# Fitting a minibinder to a DUF2188 protein

We start with a minibinder of 92 residues that lays its second and third helices against a helix and a neighboring strand of its target, a DUF2188 domain-containing protein from Mesorhizobium. Every structure and binding effect here is inferred by computation, not observed in an experiment.

Here is the target: MATVDDKTTGVRVERIDGQWAVQIFENGETTQHLFENEEFARNFAAGQRIRLNSPPIQPKHRQELPSDS

And here is the starting design: SIEELTRRLIEVFEKLAEIFKDNPNAKPLVENFKAAVEKGLVHDAINYAKFMKRYFKLEAIRSGDPKIVEEVEKYAEEVSKLLKELEKLANQ

In silico complex, binder last:
């Protein structure tokens, strides 16, 4: 929400209210796509990172996520 | 050719997305695949297409409509055939 750098481009995967949200930060805007399956969210996010030519935004629990990929 | 196989995959995925046009994820899924293809990232495109196949097959089951399941399974078989050929070319 209140960030001073609105030029961040990237993709974050978070669990929100029992669903998996892929949050896309692009051109100072945020969009969101919801998946009920973590695997699907992470795959969608990977596709978004390719489209945006951006690395993942560093999540608090990044080290747990890439072990299966 | 890789270009012909990816073009045929896009066509199939666009038909799948039309079946699920009320699902807000369907069009963005196809756009991501097209972006990988346009960037020449063939291995990433292959992996993403495998995910899209699983996604649309599950979506068909969740619809509860056996006609949609049958139609999606036919498209999924075509995706699998095209991906097998594409993998052969990408690994040469």
């Amino acid at each position: 929400m209140a960030t001073v750098d609105d030029k961040t481009t990237g993709v974050r995967v978070e669990r929100i209210d029992g669903q998996w949200a892929v949050q896309i930060f692009e051109n100072g805007e945020t969009t969101q796509h919801l998946f009920e399956n973590e695997e699907f969210a992470r795959n969608f996010a990977a596709g978004q990172r390719i489209r945006l030519n951006s690395p993942p935004i560093q999540p608090k629990h990044r080290q747990e996520l890439p072990s299966d990929s | 050719s890789i270009e012909e196989l990816t073009r045929r995959l896009i066509e199939v995925f666009e038909k799948l997305a039309e079946i699920f046009k009320d699902n807000p994820n369907a069009k963005p899924l196809v756009e991501n695949f097209k972006a990988a293809v346009e960037k020449g990232l063939v291995h990433d495109a292959i992996n993403y297409a495998k995910f899209m196949k699983r996604y649309f097959k599950l979506e068909a089951i969740r619809s509860g409509d056996p006609k949609i399941v049958e139609e999606v399974e036919k498209y999924a078989e075509e995706v699998s055939k095209l991906l097998k050929e594409l993998e052969k070319l990408a690994n040469q």

Follow the binder's second helix and you travel from the target's strand, at H33 to F35, past F44, G47 and Q48, to I50 and R51. The third helix runs back, covering target F40 and reaching the acidic E39 and E36 with arginines. Each trial edits the running best, which for now is this design.

## Around the target's helix

Let's begin with N to S at position 32. Binder N32 rests against target G47 and Q48 and hydrogen-bonds to Q48. The edit is predicted to impair binding, so we leave it behind. Serine bonds to Q48 and the backbone of G47, but it no longer packs against Q48, perhaps because it is too short.

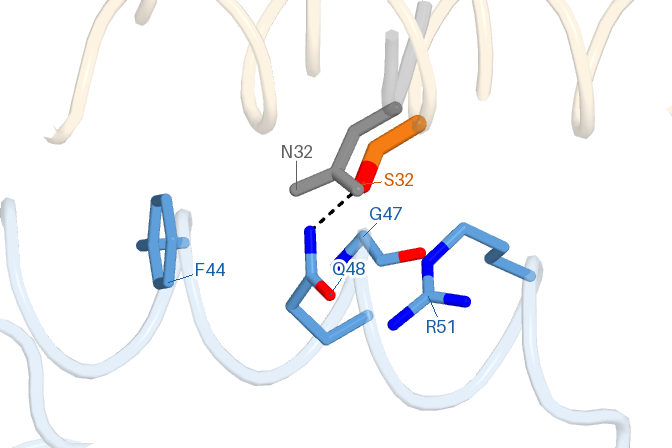
N to S at position 32, with the old side chain gray, the new one orange, and target F44, G47, Q48 and R51 blue. The close-ups each come from a single predicted structure, whose polar contacts are dashed; only those that persist from model to model count as bonds in the text.

Next comes P to E at position 28, where the proline lies against target H33 and F44. The modelled interface deteriorates sharply. No reliable bound arrangement emerges, so we can only infer that a charged side chain suits this aromatic patch poorly, or that proline's shape matters.

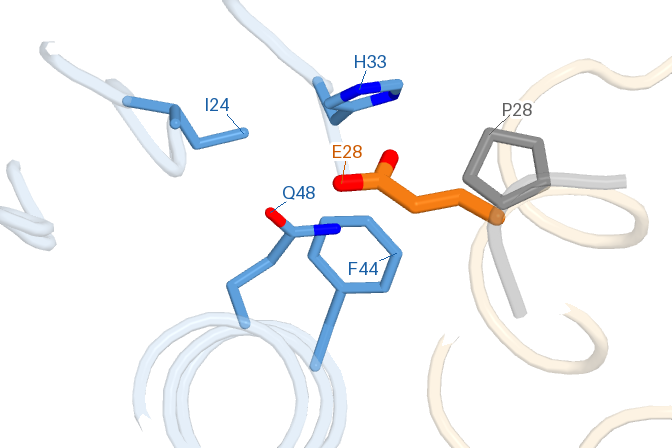
P to E at position 28, overlaid on the earlier pose, with target I24, H33, F44 and Q48.

On the third helix, we try F to L at position 51. The phenylalanine touches target F40, N43 and F44. This variant is expected to be a weaker binder. Leucine keeps F40 and N43 and picks up E39, but loses F44; its branched shape may fit this surface less well than a ring.

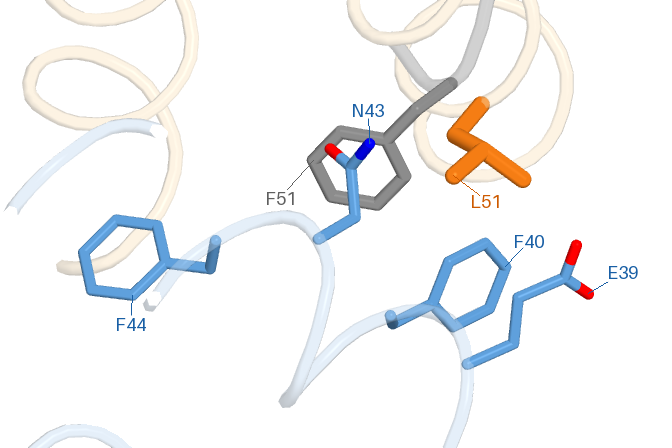
F to L at position 51, beside target E39, F40, N43 and F44.

What about F to M at position 51, replacing the same ring? Predicted binding is about unchanged, and phenylalanine stays. Methionine touches the same residues as leucine, so losing target F44 cannot alone explain the previous result. Flexibility may help, as may binder Y48, which gains contact with target I50 and a hydrogen bond to the G47 backbone.

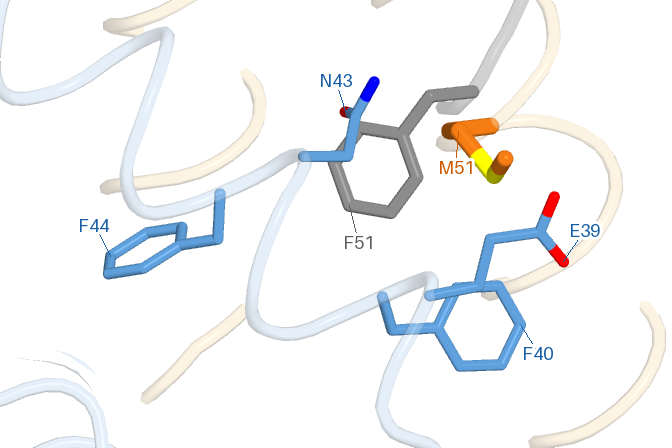
F to M at position 51, beside target E39, F40, N43 and F44.

Now take N to D at position 32, replacing the amide that meets target G47 and Q48. The modelled interface improves, and this becomes the running best. Aspartate preserves those contacts, adds a hydrogen bond to the Q48 backbone and forms a salt bridge with target R51. The likely advantage is a complementary charge in nearly the same shape.

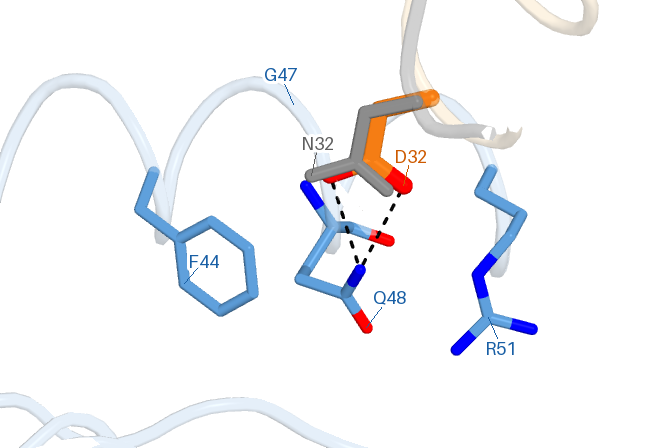
N to D at position 32, with target F44, G47, Q48 and R51.

## The aromatic patch and its flanks

This trial pairs V to I at position 12 with L to M at position 29. Binder V12 has no lasting contact with the target, while L29 touches target F44. The pair is computed to be roughly neutral and is not kept. I12 stays off the interface, and M29 reaches target F35 as well, but binder Y48 loses F44, possibly offsetting that gain.

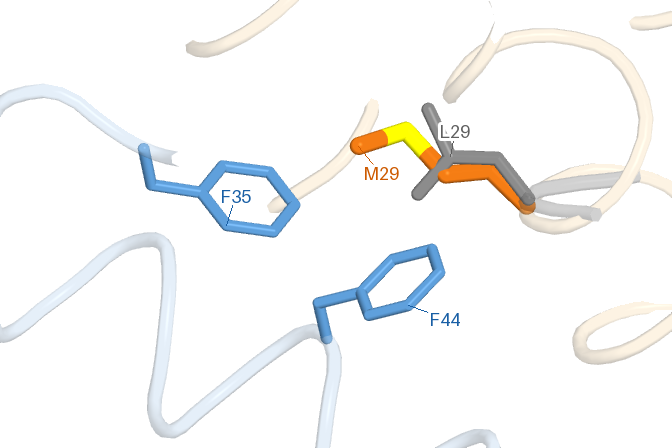
L to M at position 29, with target F35 and F44.

Consider Y to W at position 55, where tyrosine leans on target F35 and F40. The edit is computed to be unfavorable. Tryptophan meets both rings too, but binder Y48 loses its packing against target F44, as does binder R62 against target E36. The larger ring may nudge its neighbors in this design.

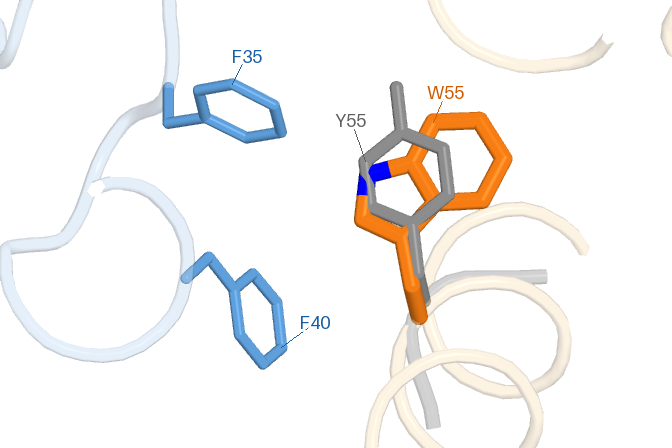
Y to W at position 55, with target F35 and F40.

We then combine L to M at position 41 with D to M at position 44. Binder L41, in a loop, grazes target I50, and binder D44 rests against it. The result is expected to be a much weaker binder. Both methionines contact I50, while binder Y48 and R62 lose the same packing as in the previous trial. These contacts don't explain so large a drop, and we can't assign it to either edit.

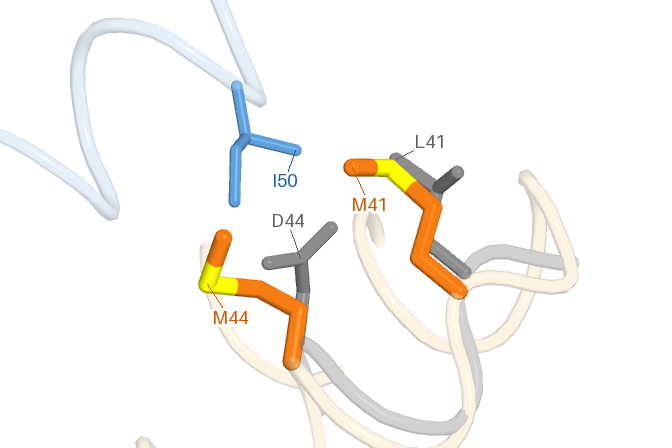
L to M at position 41 and D to M at position 44, around target I50.

Another pair is D to H at position 32 and R to H at position 54. The old residues form salt bridges with target R51 and E39, respectively. Together the edits are predicted to impair binding severely. The binder can no longer be placed with confidence; removing both charges is a plausible cause, though their shares are unknown.

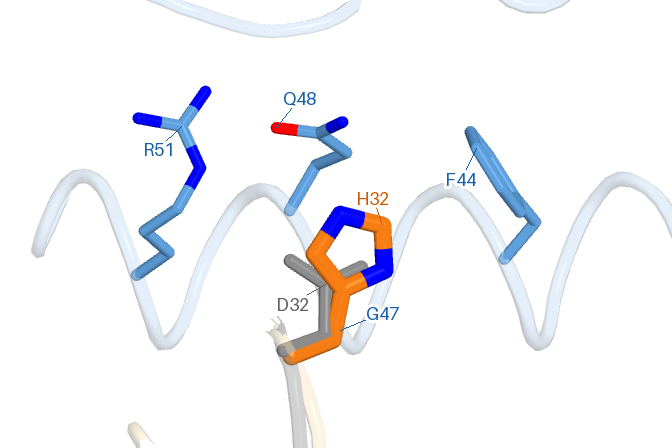
D to H at position 32, with target F44, G47, Q48 and R51.

Back at the ring covering target F40, N43 and F44, we try F to P at position 51. This is computed to be highly unfavorable, again with no dependable bound structure. Proline lacks the backbone hydrogen that a helix uses for bonding, so it probably distorts the third helix while also removing the ring's packing.

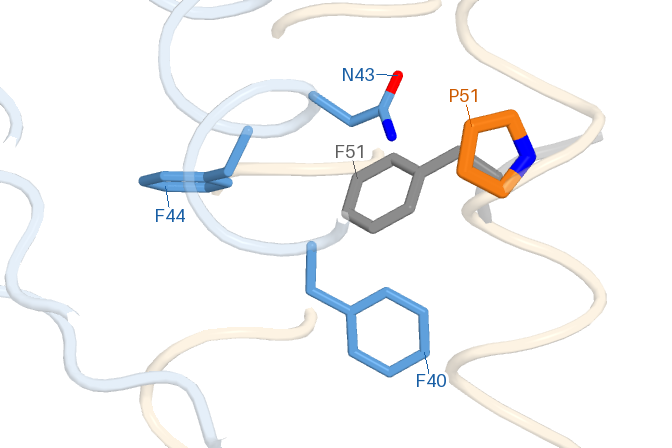
F to P at position 51, overlaid on the earlier pose, with target F40, N43 and F44.

## Target G47, I50 and the surrounding face

Our next edit is A to M at position 36, where alanine only brushes target I50. It is predicted to improve binding, and M36 joins D32 in the running best. Methionine settles against target G47 and I50. Glycine has no side chain, so a long nonpolar group can plausibly fill the space above it.

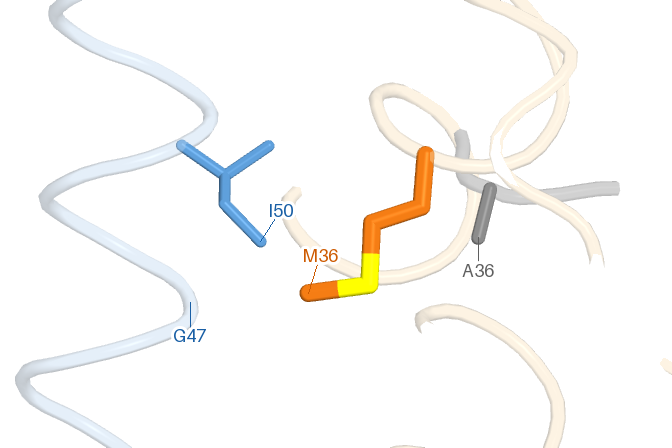
A to M at position 36, with target G47 and I50.

From there we make D to G at position 32, replacing the partner of target G47, Q48 and R51. The modelled interface deteriorates greatly. Glycine hardly reaches G47, and the side chain's hydrogen bonding and salt bridge are gone, which likely explains much of the loss. Farther off, binder N25 loses its bond to target L34, and binder D44 leaves target I50.

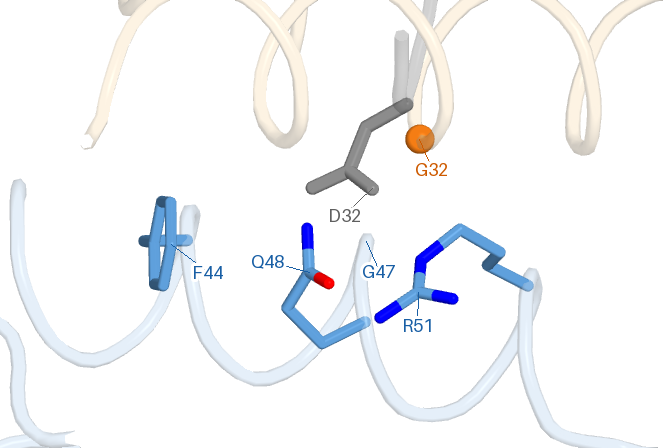
D to G at position 32, with target F44, G47, Q48 and R51.

We revisit Y to W at position 55, over target F35 and F40, now with binder M36 present. Expected binding is much the same, and tyrosine stays. Tryptophan touches the same rings, this time with no losses elsewhere. Its cost seems to depend on the rest of the design.

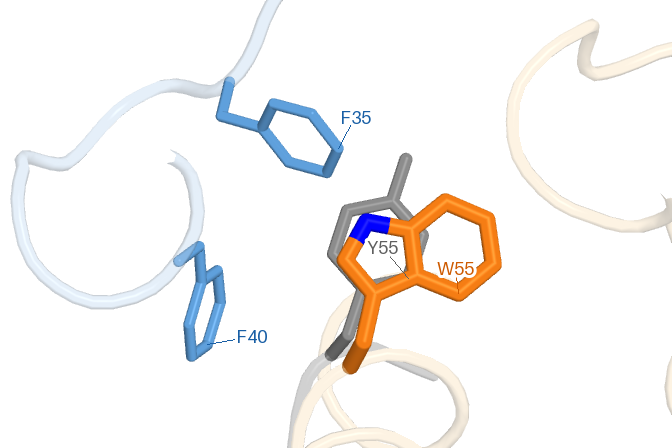
Y to W at position 55, beside target F35 and F40.

Then comes M to F at position 36, the residue lying on target G47 and I50. We get a design expected to be a weaker binder. Phenylalanine keeps both contacts, but binder D44 loses I50. A rigid ring may fit here less easily than a flexible chain.

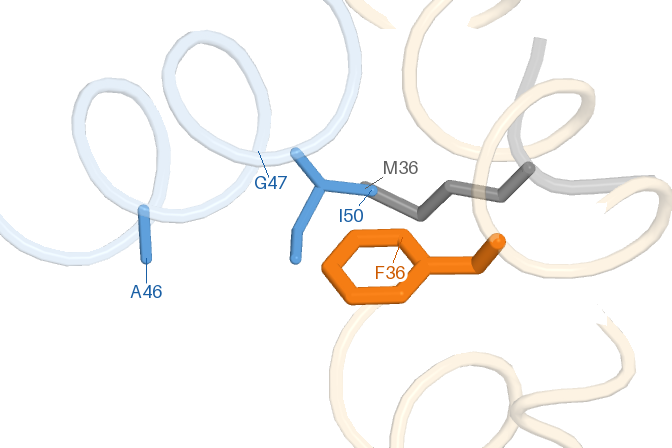
M to F at position 36, with target A46, G47 and I50.

One helical turn along is K to Q at position 39, where lysine lies against target I50. The modelled interface holds about level, and we keep lysine. Glutamine trades I50 for packing and a hydrogen bond with target S54, apparently an even exchange.

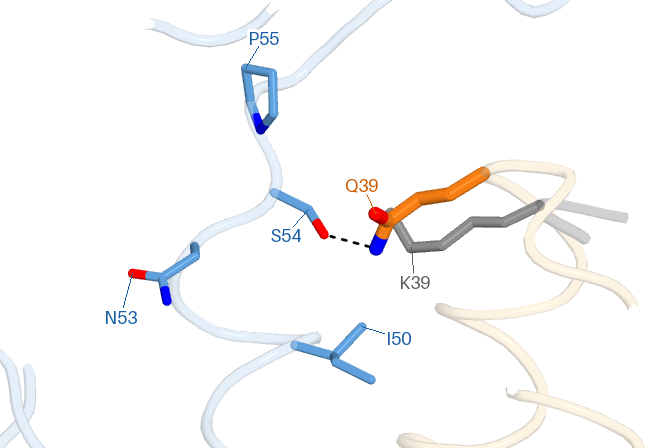
K to Q at position 39, with target I50, N53, S54 and P55.

Across on the third helix, we try Y to A at position 48. This tyrosine covers target F44 and G47. The edit is computed to be strongly unfavorable. Alanine makes no persistent contact, suggesting that a large side chain is needed to span the gap to the target's helix.

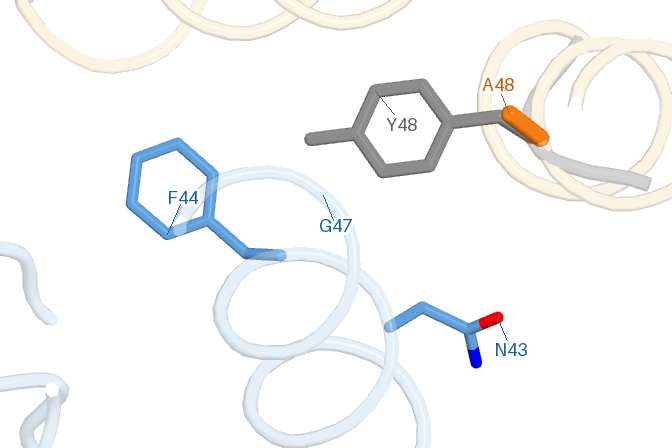
Y to A at position 48, with target N43, F44 and G47.

## From the target's strand toward R51

Now we make P to L at position 28, again replacing the proline against target H33 and F44. This is predicted to impair binding greatly. Leucine keeps F44 but loses H33, and binder N25 loses its bond to the target's L34 backbone. With charged and nonpolar replacements both faring badly, proline's compact, rigid shape is probably what counts.

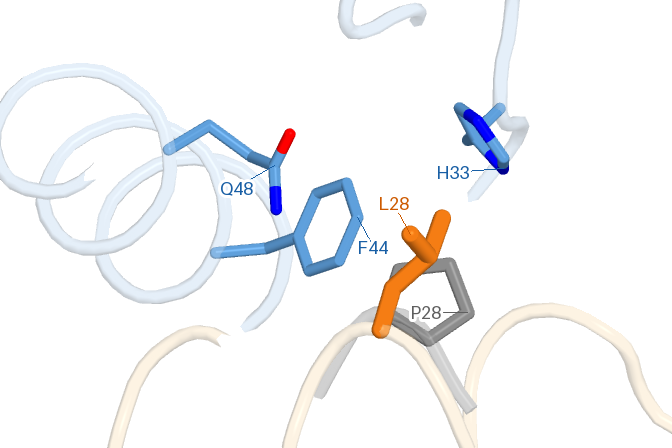
P to L at position 28, with target H33, F44 and Q48.

Nearby is P to H at position 24, a loop residue that just skims target H33. The computed effect is about neutral, and proline stays. Histidine also makes only glancing contact, so this position probably contributes little to the interface.

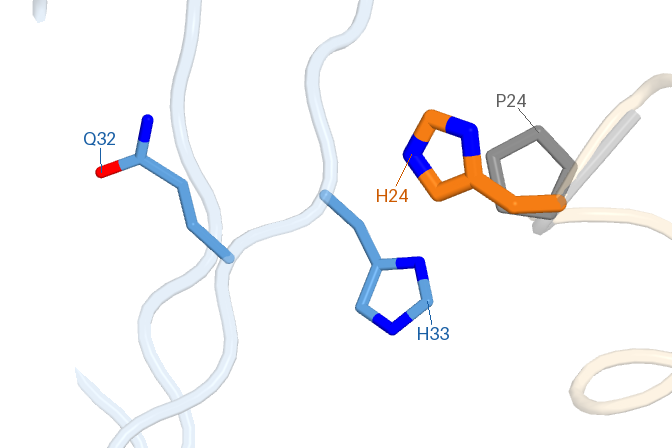
P to H at position 24, with target Q32 and H33.

We pair L to M at position 29 with A to I at position 35. Binder L29 touches target F44, and binder A35 touches target R51. The modelled interface improves, and both edits enter the running best. M29 spans target F35 and F44, I35 rests on R51, and binder K39 switches from packing against target I50 to bonding with its backbone. Broader nonpolar coverage may be the reason. M29 appeared in a neutral pair earlier, but on a different design, so neither edit gets sole credit.

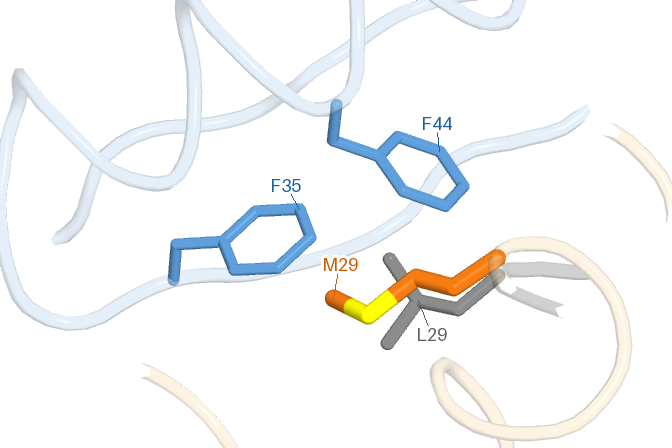
L to M at position 29, beside target F35 and F44.

## The whole interface

That brings us to the overall best, which carries M29, D32, I35 and M36 and is expected to be a much stronger binder than the starting design.

Here is its sequence: SIEELTRRLIEVFEKLAEIFKDNPNAKPMVEDFKIMVEKGLVHDAINYAKFMKRYFKLEAIRSGDPKIVEEVEKYAEEVSKLLKELEKLANQ

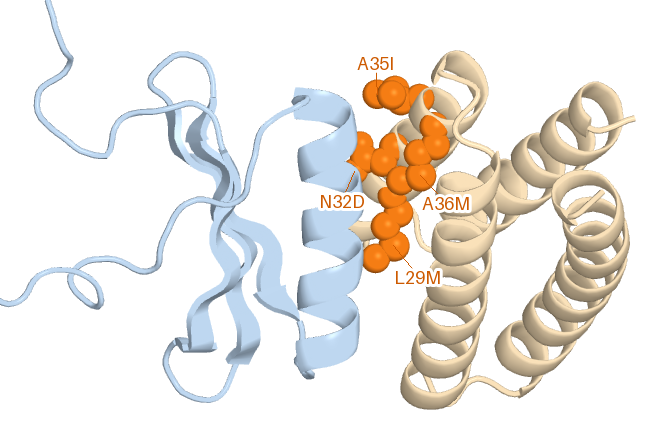
The whole final complex, with the target pale blue, the binder pale orange, and side chains that differ from the start as orange spheres.

So what does this target want? On the binder's second helix, the predictions favor proline at 28 against target F44, aspartate at 32 to engage target Q48 and R51, and flexible methionine at 36 beside target I50. They also favor methionine at 29 together with isoleucine at 35.

On the third helix, they favor keeping tyrosine at 48 over target G47, phenylalanine or methionine at 51 against target F40, and tyrosine at 55, where tryptophan offers no gain. Binder N25 bonds to the target's strand, and binder R54 and R62 pair with target E39 and E36, though none of these was edited alone.

The predictions argue against shrinking binder positions 32 or 48, replacing P28, putting leucine or proline at 51 or phenylalanine at 36, placing methionines at both 41 and 44, and giving up the charges at 32 and 54 together.